# Mutating a minibinder against a GNAT family acetyltransferase

The target was an N-acetylglutamate synthase-like GNAT family acetyltransferase from Stella.

Target sequence: MIAGLRRATAVDATRVAALVDRSYGHYVARIGQKPYPMTVDYAEAIQAMRGFVVEREHRLVGFLLLEATRDHMMVENVAIDPGHQGTGMGRALMELAEAEALGAGLTELRLYTHQMMTENQAIYRRLGYVEYERKVVGGRPRVYMCKTLSRRHV

Starting minibinder sequence: MIEELLDEFFEKFKKFLAGDEDVKNEVYELMQKLKKAAKEKGPITIEQINKKKVPEGMSKEELKLLIEYINSGGNVYFIIRKLYNENQERRAR

The predicted pose of the binder on its target:
């Protein structure tokens, strides 16, 4: 249960883009280019995919974007306002992603992160994600991770 | 050059249609770049497309629809998903 959680709609797109910019902006200097999430048209993505926002005091502080495929759920984006990082919101959004995957009949989640975003890799590893591939795609060194869900939830 | 961007798009799109899901977001990103180029520099025409780069089995109607989405500023996720699903249905038969 996440206070302020709701489905994203296209009217959220500008505020989502702003949240993404706040959440990823410091990585631009580290990696020398915009991370993929900062290049996305969120009005289009929200219409085509399954998005959620966390709204508190009329401000978006969390965003989750999911795309179901035939055999896995792709976590396209998890963005947390810098002032709300370290509060457990990221874990709660990833638990939501896992519940959404199970509700869609999928037992595998996949994601990737930039190789230099080592904080994210550590977080996903603690959540039970395992690396399965590294490769450079479009000039971006990526670490691909996945998690297989069990129908037994203990 | 728009032709170079088109070549890169079709190279990645072929891989995506063949099942390489790792390039999916790059396909979306290249589509957004193509839409921006079409808006700024004028519609993409069939003569700008390197026919050797077009995915094998992609119909003329599918190619025209893709170009129309790029030129009109349509939703890249809808058209790419549509073409991907139609390709998968052809392969499953």
């Amino acid at each position: 249960m996440i206070a302020g959680l709701r489905r994203a709609t296209a009217v959220d797109a500008t505020r989502v883009a702003a949240l993404v910019d706040r959440s990823y902006g410091h990585y631009v200097a580290r990696i020398g280019q915009k991370p993929y999430p900062m290049t996305v048209d969120y009005a289009e993505a929200i219409q085509a995919m399954r998005g959620f926002v966390v709204e508190r005091e009329h401000r978006l502080v969390g965003f989750l974007l999911l795309e179901a495929t035939r055999d896995h759920m792709m976590v396209e984006n998890v963005a947390i306002d810098p002032g709300h990082q370290g509060t457990g919101m990221g874990r709660a959004l990833m638990e939501l992603a896992e519940a959404e995957a199970l509700g869609a009949g999928l037992t595998e989640l996949r994601l990737y992160t930039h190789q230099m975003m080592t904080e994210n890799q550590a977080i996903y590893r603690r959540l039970g994600y395992v690396e399965y591939e590294r490769k450079v795609v479009g000039g971006r060194p990526r670490v691909y991770m996945c998690k297989t869900l069990s129908r037994r939830h203990v | 050059m728009i032709e170079e961007l088109l070549d890169e798009f079709f190279e990645k799109f072929k891989k995506f249609l063949a099942g390489d899901e790792d390039v999916k977001n790059e396909v979306y990103e290249l589509m957004q770049k193509l839409k921006k180029a079409a808006k700024e520099k004028g519609p993409i025409t069939i003569e700008q497309i390197n026919k050797k780069k077009v995915p094998e089995g992609m119909s003329k109607e599918e190619l025209k629809l893709l170009i129309e989405y790029i030129n009109s500023g349509g939703n890249v996720y809808f058209i790419i998903r549509k073409l991907y699903n139609e390709n998968q249905e052809r392969r499953a038969r």

All structures and outcomes described here were computed, and none has been confirmed by experiment.

## Helix 2 and the target's Y36 and Y112

The first mutant was N25E+Q32E, in the binder's helix 2. N25 had rested against the target's Y36 and hydrogen-bonded to its Y112, while Q32 had hydrogen-bonded to target E44. Computed binding stayed about level, and the starting sequence remained the working design. Binder E25 kept the Y112 bond and gained a salt bridge to target R142, but sat near the target's acidic E76. Binder E32 faced target D41 and E44, also acidic. Repulsion may have offset the new attraction.

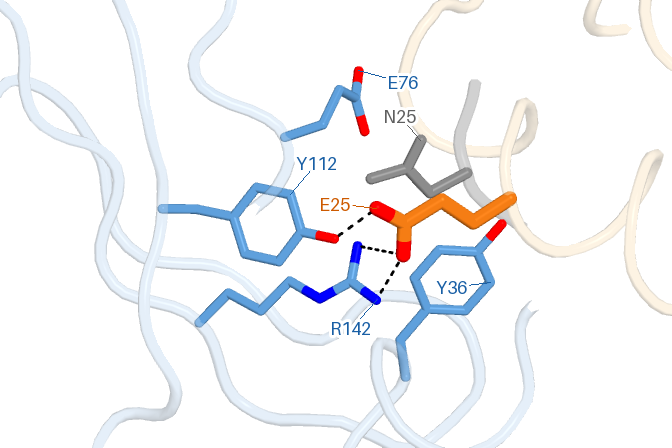
N25E is shown with the old side chain in gray, the new one in orange, and target Y36, E76, Y112 and R142 in blue. Throughout, dashed lines are the polar contacts of just the one model drawn; the discussion ignores those that don't recur across predictions.

N25V+F78W replaced the same asparagine along with F78, a helix 4 residue that had grazed target A48. This mutant was a poorer predicted binder and was set aside. The valine lay against target Y36 and Y112 without a hydrogen bond, and the tryptophan only brushed target Q47 and A48. Position 25 may prefer a polar side chain, although either mutation could have been responsible.

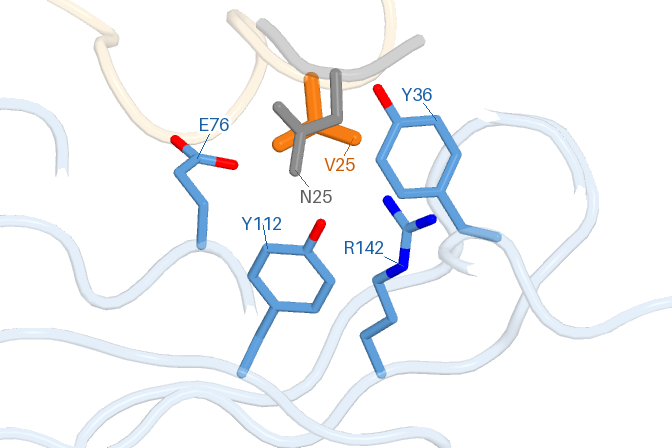
N25V is shown among target Y36, E76, Y112 and R142.

## Helix 4 and the loop leading into it

N75F changed a binder loop residue that had nestled against target E44 and hydrogen-bonded to its backbone. The mutation was predicted to destabilize the complex severely, so N75 stayed. The binder could no longer be placed reliably, leaving no new contacts to interpret. A phenyl ring cannot replace an amide's hydrogen bond, and it may also have been too bulky here.

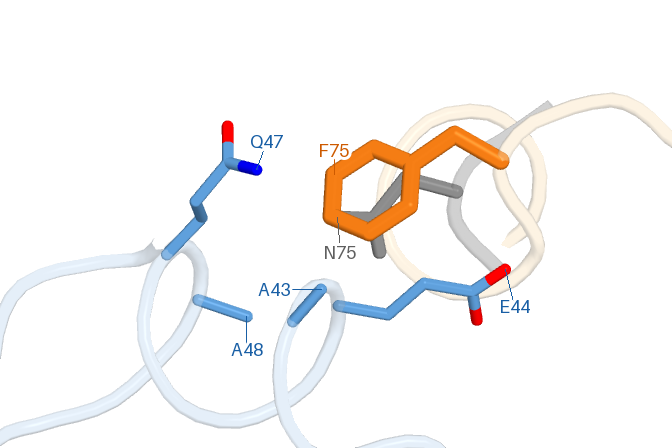
N75F is shown beside target A43, E44, Q47 and A48.

R81Y replaced a helix 4 arginine that had touched target A48, hydrogen-bonded to its backbone and formed a salt bridge with target E67. Computed binding went down sharply, and the mutant was dropped. Again the predicted arrangement was too uncertain to read. Tyrosine lacks arginine's charge and flexible reach, which probably mattered opposite E67.

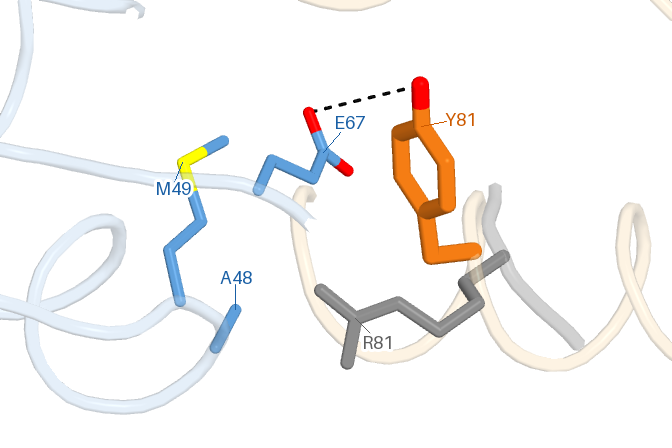
R81Y is shown with target A48, M49 and E67.

## Across the face of helices 2 and 4

N25H+Q88W altered the binder's contact with target Y36 and Y112, together with a helix 4 glutamine that had only skimmed target R70. The result was a far better predicted binder and became the working design. H25 lay against both tyrosines, kept the hydrogen bond to Y112 and added one to target E76, while W88 leaned on R70. Histidine plausibly suited this site by combining a ring with hydrogen bonding, without glutamate's negative charge. Tryptophan, for its part, offers arginine a broad aromatic face. Neither mutation was tried alone, so the credit belongs to the pair.

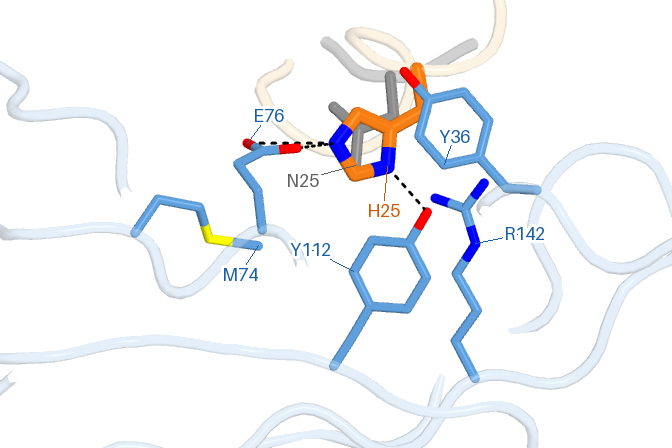
N25H is shown among target Y36, M74, E76, Y112 and R142.

In Y28L+R81F, the outgoing tyrosine had lightly touched target Y36 and E67, and the arginine had engaged target A48 and E67. Computed binding fell far below that of the working design, and both mutations were discarded. L28 grazed Y36, while F81 made contact with target M49 and E67 but could form no salt bridge. With both aromatic replacements faring badly, the lost charge at 81 was a likely cause, though Y28L may have contributed.

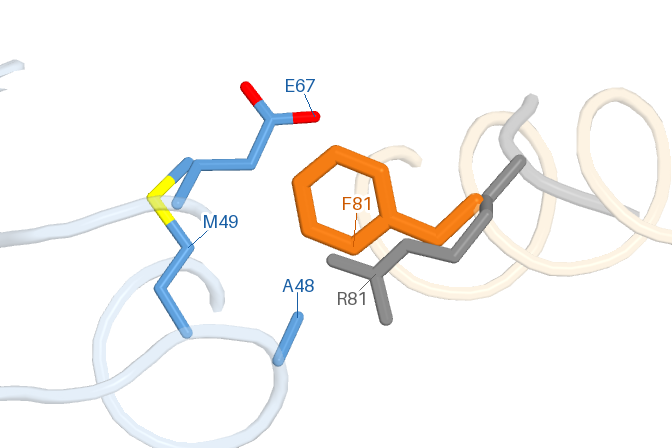
R81F is shown with target A48, M49 and E67.

E3K+Y77F combined a helix 1 position that had no lasting target contact with a tyrosine seated against target E44, A45, A48 and M49. The pair was predicted to destabilize the complex and was not kept. K3 found no steady partner, and F77 retained the tyrosine's neighbors, so the contacts did not explain the loss. Either the missing hydroxyl or the charge reversal could have mattered.

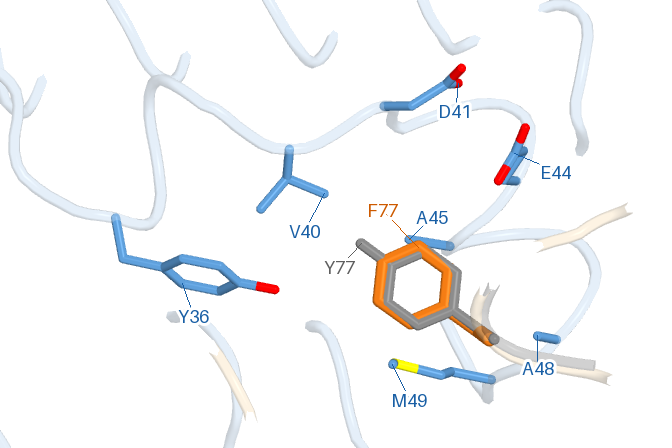
Y77F is shown with nearby target residues including D41, E44, A45, A48 and M49.

## The charged side chains of helix 2

Next came E29Q+K35R. Binder E29 had rested on target Y36, hydrogen-bonded to T39 and formed a salt bridge with R140, while binder K35 had paired with target E44. This was a much poorer predicted binder, and the working design stood. Q29 preserved the Y36 and T39 contacts but lost the salt bridge. R35 still paired with E44, though the backbone hydrogen bond from binder V76 to E44 disappeared. Both the neutralized charge and a disturbance around E44 may have been costly.

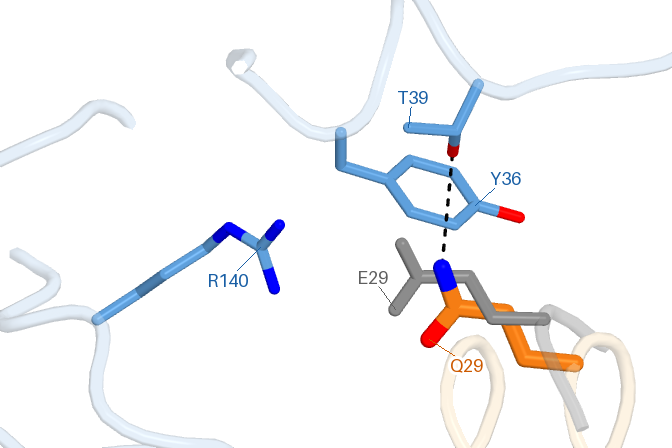
E29Q is shown with target Y36, T39 and R140.

K24R+E29N replaced that same glutamate and a lysine that had formed salt bridges with target E67 and E76. Computed binding went down, and neither mutation was retained. R24 paired only with E76, and N29 kept only the contact with target Y36. Binder Y28 gained a hydrogen bond to E67, apparently too little to make up for the missing charge pairs.

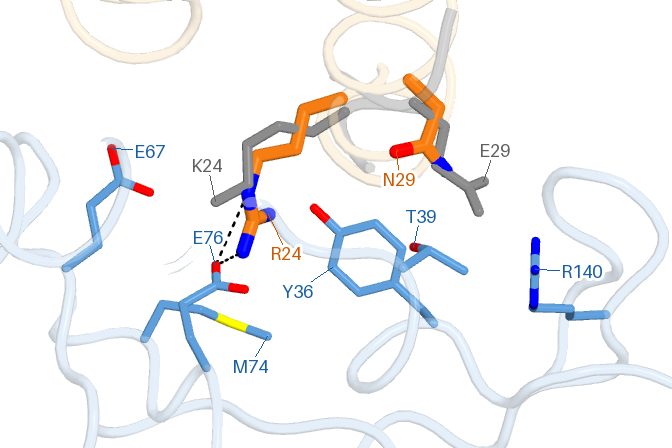
K24R+E29N is shown with target Y36, T39, E67, M74, E76 and R140.

E26R+E29D shortened the acid facing target R140 and reversed the charge of binder E26, which had lain against target V137 and G138. Predicted to destabilize the complex, this mutant was also left behind. Neither new residue held a consistent target contact, and binder F78 lost its packing against target Q47 and A48. Aspartate's failure to engage suggested that position 29 needed length as well as charge, although it was never mutated alone.

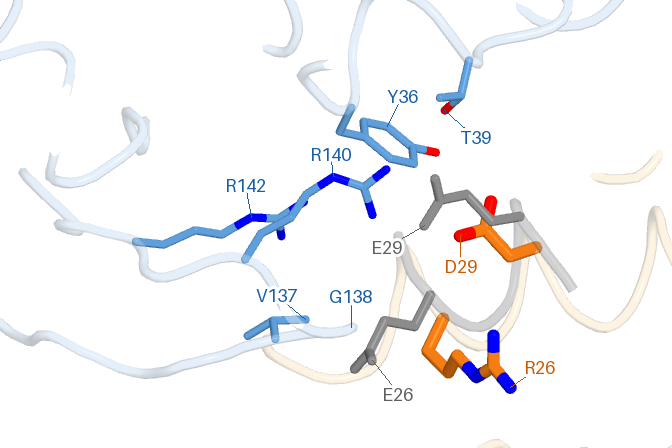
E26R+E29D is shown with target Y36, T39, V137, G138, R140 and R142.

## The rim of the interface and beyond

K15H+K52S exchanged binder lysines in helix 1 and a loop, neither in regular contact with the target. Computed binding was essentially unchanged, and the lysines stayed. The replacements found no stable partners either, which probably explains the indifference, even though binder Y28 picked up a hydrogen bond to target E67.

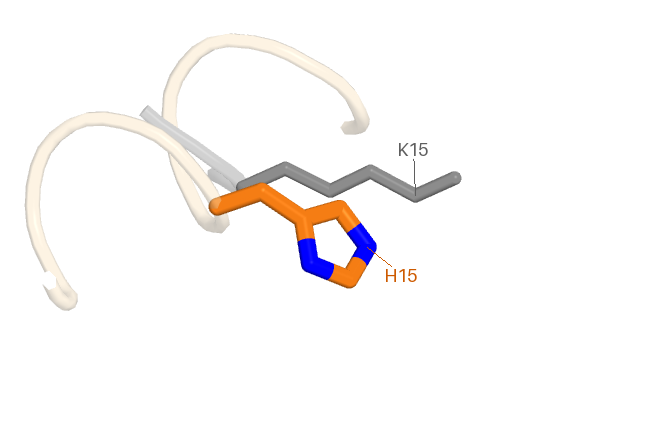
K15H is shown with no target residue near enough to draw.

K12Y+N85D likewise changed residues without persistent target contacts, this time in helices 1 and 4. Computed binding went up, and both mutations joined the working design. D85 formed a salt bridge with target R70, and Y12 brushed target G138. Elsewhere, binder E26 gained salt bridges to target R140 and R142, binder Y28 hydrogen-bonded to target E67, and binder R81 lost its packing against target A48. An acid beside R70 is an appealing explanation, but its effect could not be separated from that of Y12.

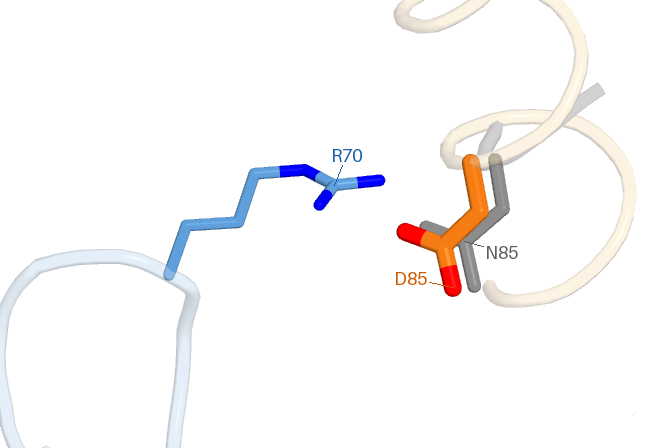
N85D is shown beside target R70.

F78Y added a hydroxyl to a binder ring that now rested against target Q47 and A48. The mutant was neither a better nor a poorer predicted binder, so F78 remained. Y78 only skimmed A48, and binder N75 lost a hydrogen bond to Q47, suggesting that these particular contacts contributed little.

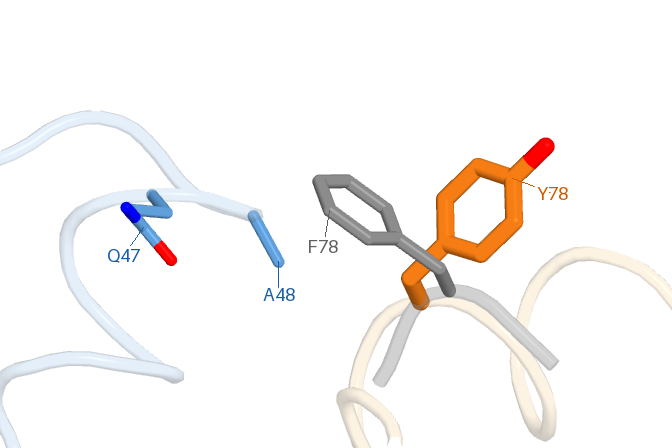
F78Y is shown with target Q47 and A48.

E26Y replaced the binder glutamate that had touched target V137 and G138 and paired with target R140 and R142. Predicted stability hardly moved, and E26 was kept. Y26 maintained the V137 and G138 contacts without the salt bridges. Binder D22 traded a backbone hydrogen bond to target R142 for a bond to target Y132, and binder H25 lost its bond to target Y112. The ring's packing may have compensated, or the lost interactions may have been worth little.

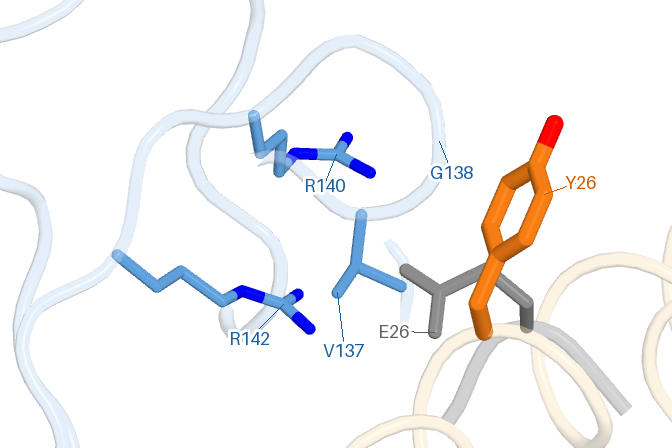
E26Y is shown with target V137, G138, R140 and R142.

E89Q neutralized a helix 4 residue that had made only glancing contact with target R70. Computed binding held steady, leaving the working design as it was. Q89 had no lasting partner, consistent with a position too peripheral for its charge to count for much.

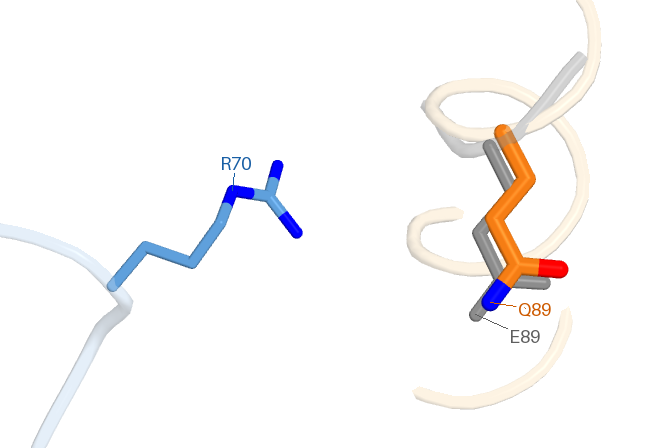
E89Q is shown near target R70.

## Helix 4 beside the target's E44

V76A trimmed a binder residue whose backbone had hydrogen-bonded to target E44. The mutation was predicted to stabilize the complex and was carried forward. A76 kept that bond while other binder residues adjusted: Y28 met target M49, and Y77 hydrogen-bonded to the backbone of target D41. The contacts of binder N75 and F78 with target Q47 were lost, as was that of Y77 with target A48. Alanine is smaller than valine and favors helices more, so it may have let helix 4 settle into a better position.

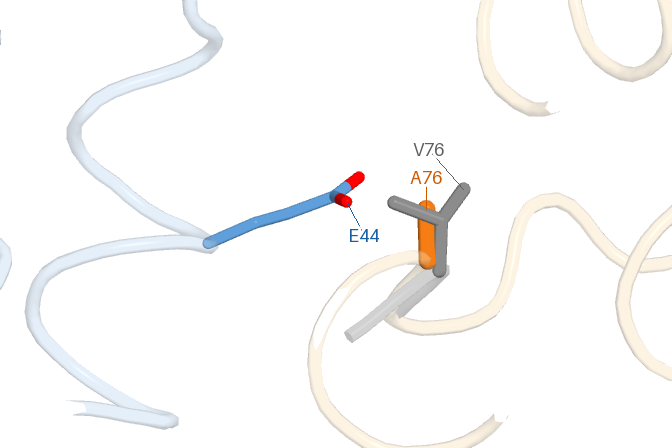
V76A is shown beside target E44.

## The interface as a whole

The best design carried K12Y+N25H+V76A+N85D+Q88W. It was a far better predicted binder than the starting sequence, with a confidently modelled interface.

Final sequence: MIEELLDEFFEYFKKFLAGDEDVKHEVYELMQKLKKAAKEKGPITIEQINKKKVPEGMSKEELKLLIEYINSGGNAYFIIRKLYDENWERRAR

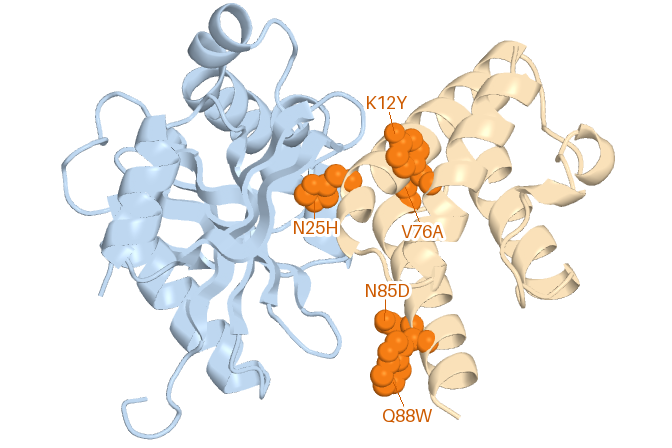
The final complex is shown with the target in pale blue, the binder in pale orange and the side chains that differ from the start as orange spheres.

On binder helix 2, the predictions favored a hydrogen-bonding ring, H25, among target Y36, E76 and Y112. Matched charges surrounded it: K24 opposite target E67 and E76, and a full-length acid, E29, opposite target R140. Binder D22 paired with target K135, while binder Q32 and K35 engaged target E44.

Around helix 4, they favored the small amide N75 against the target's E44 backbone, a compact A76, Y77 reaching toward target D41, and a positive R81 facing target E67. The acidic D85 and aromatic W88 met target R70, though each arrived with a second mutation, as did H25.

The predictions argued most directly against aromatic replacements at binder positions 75 and 81. Evidence from paired mutations also discouraged neutralizing or shortening E29, putting valine at 25 and removing the Y77 hydroxyl.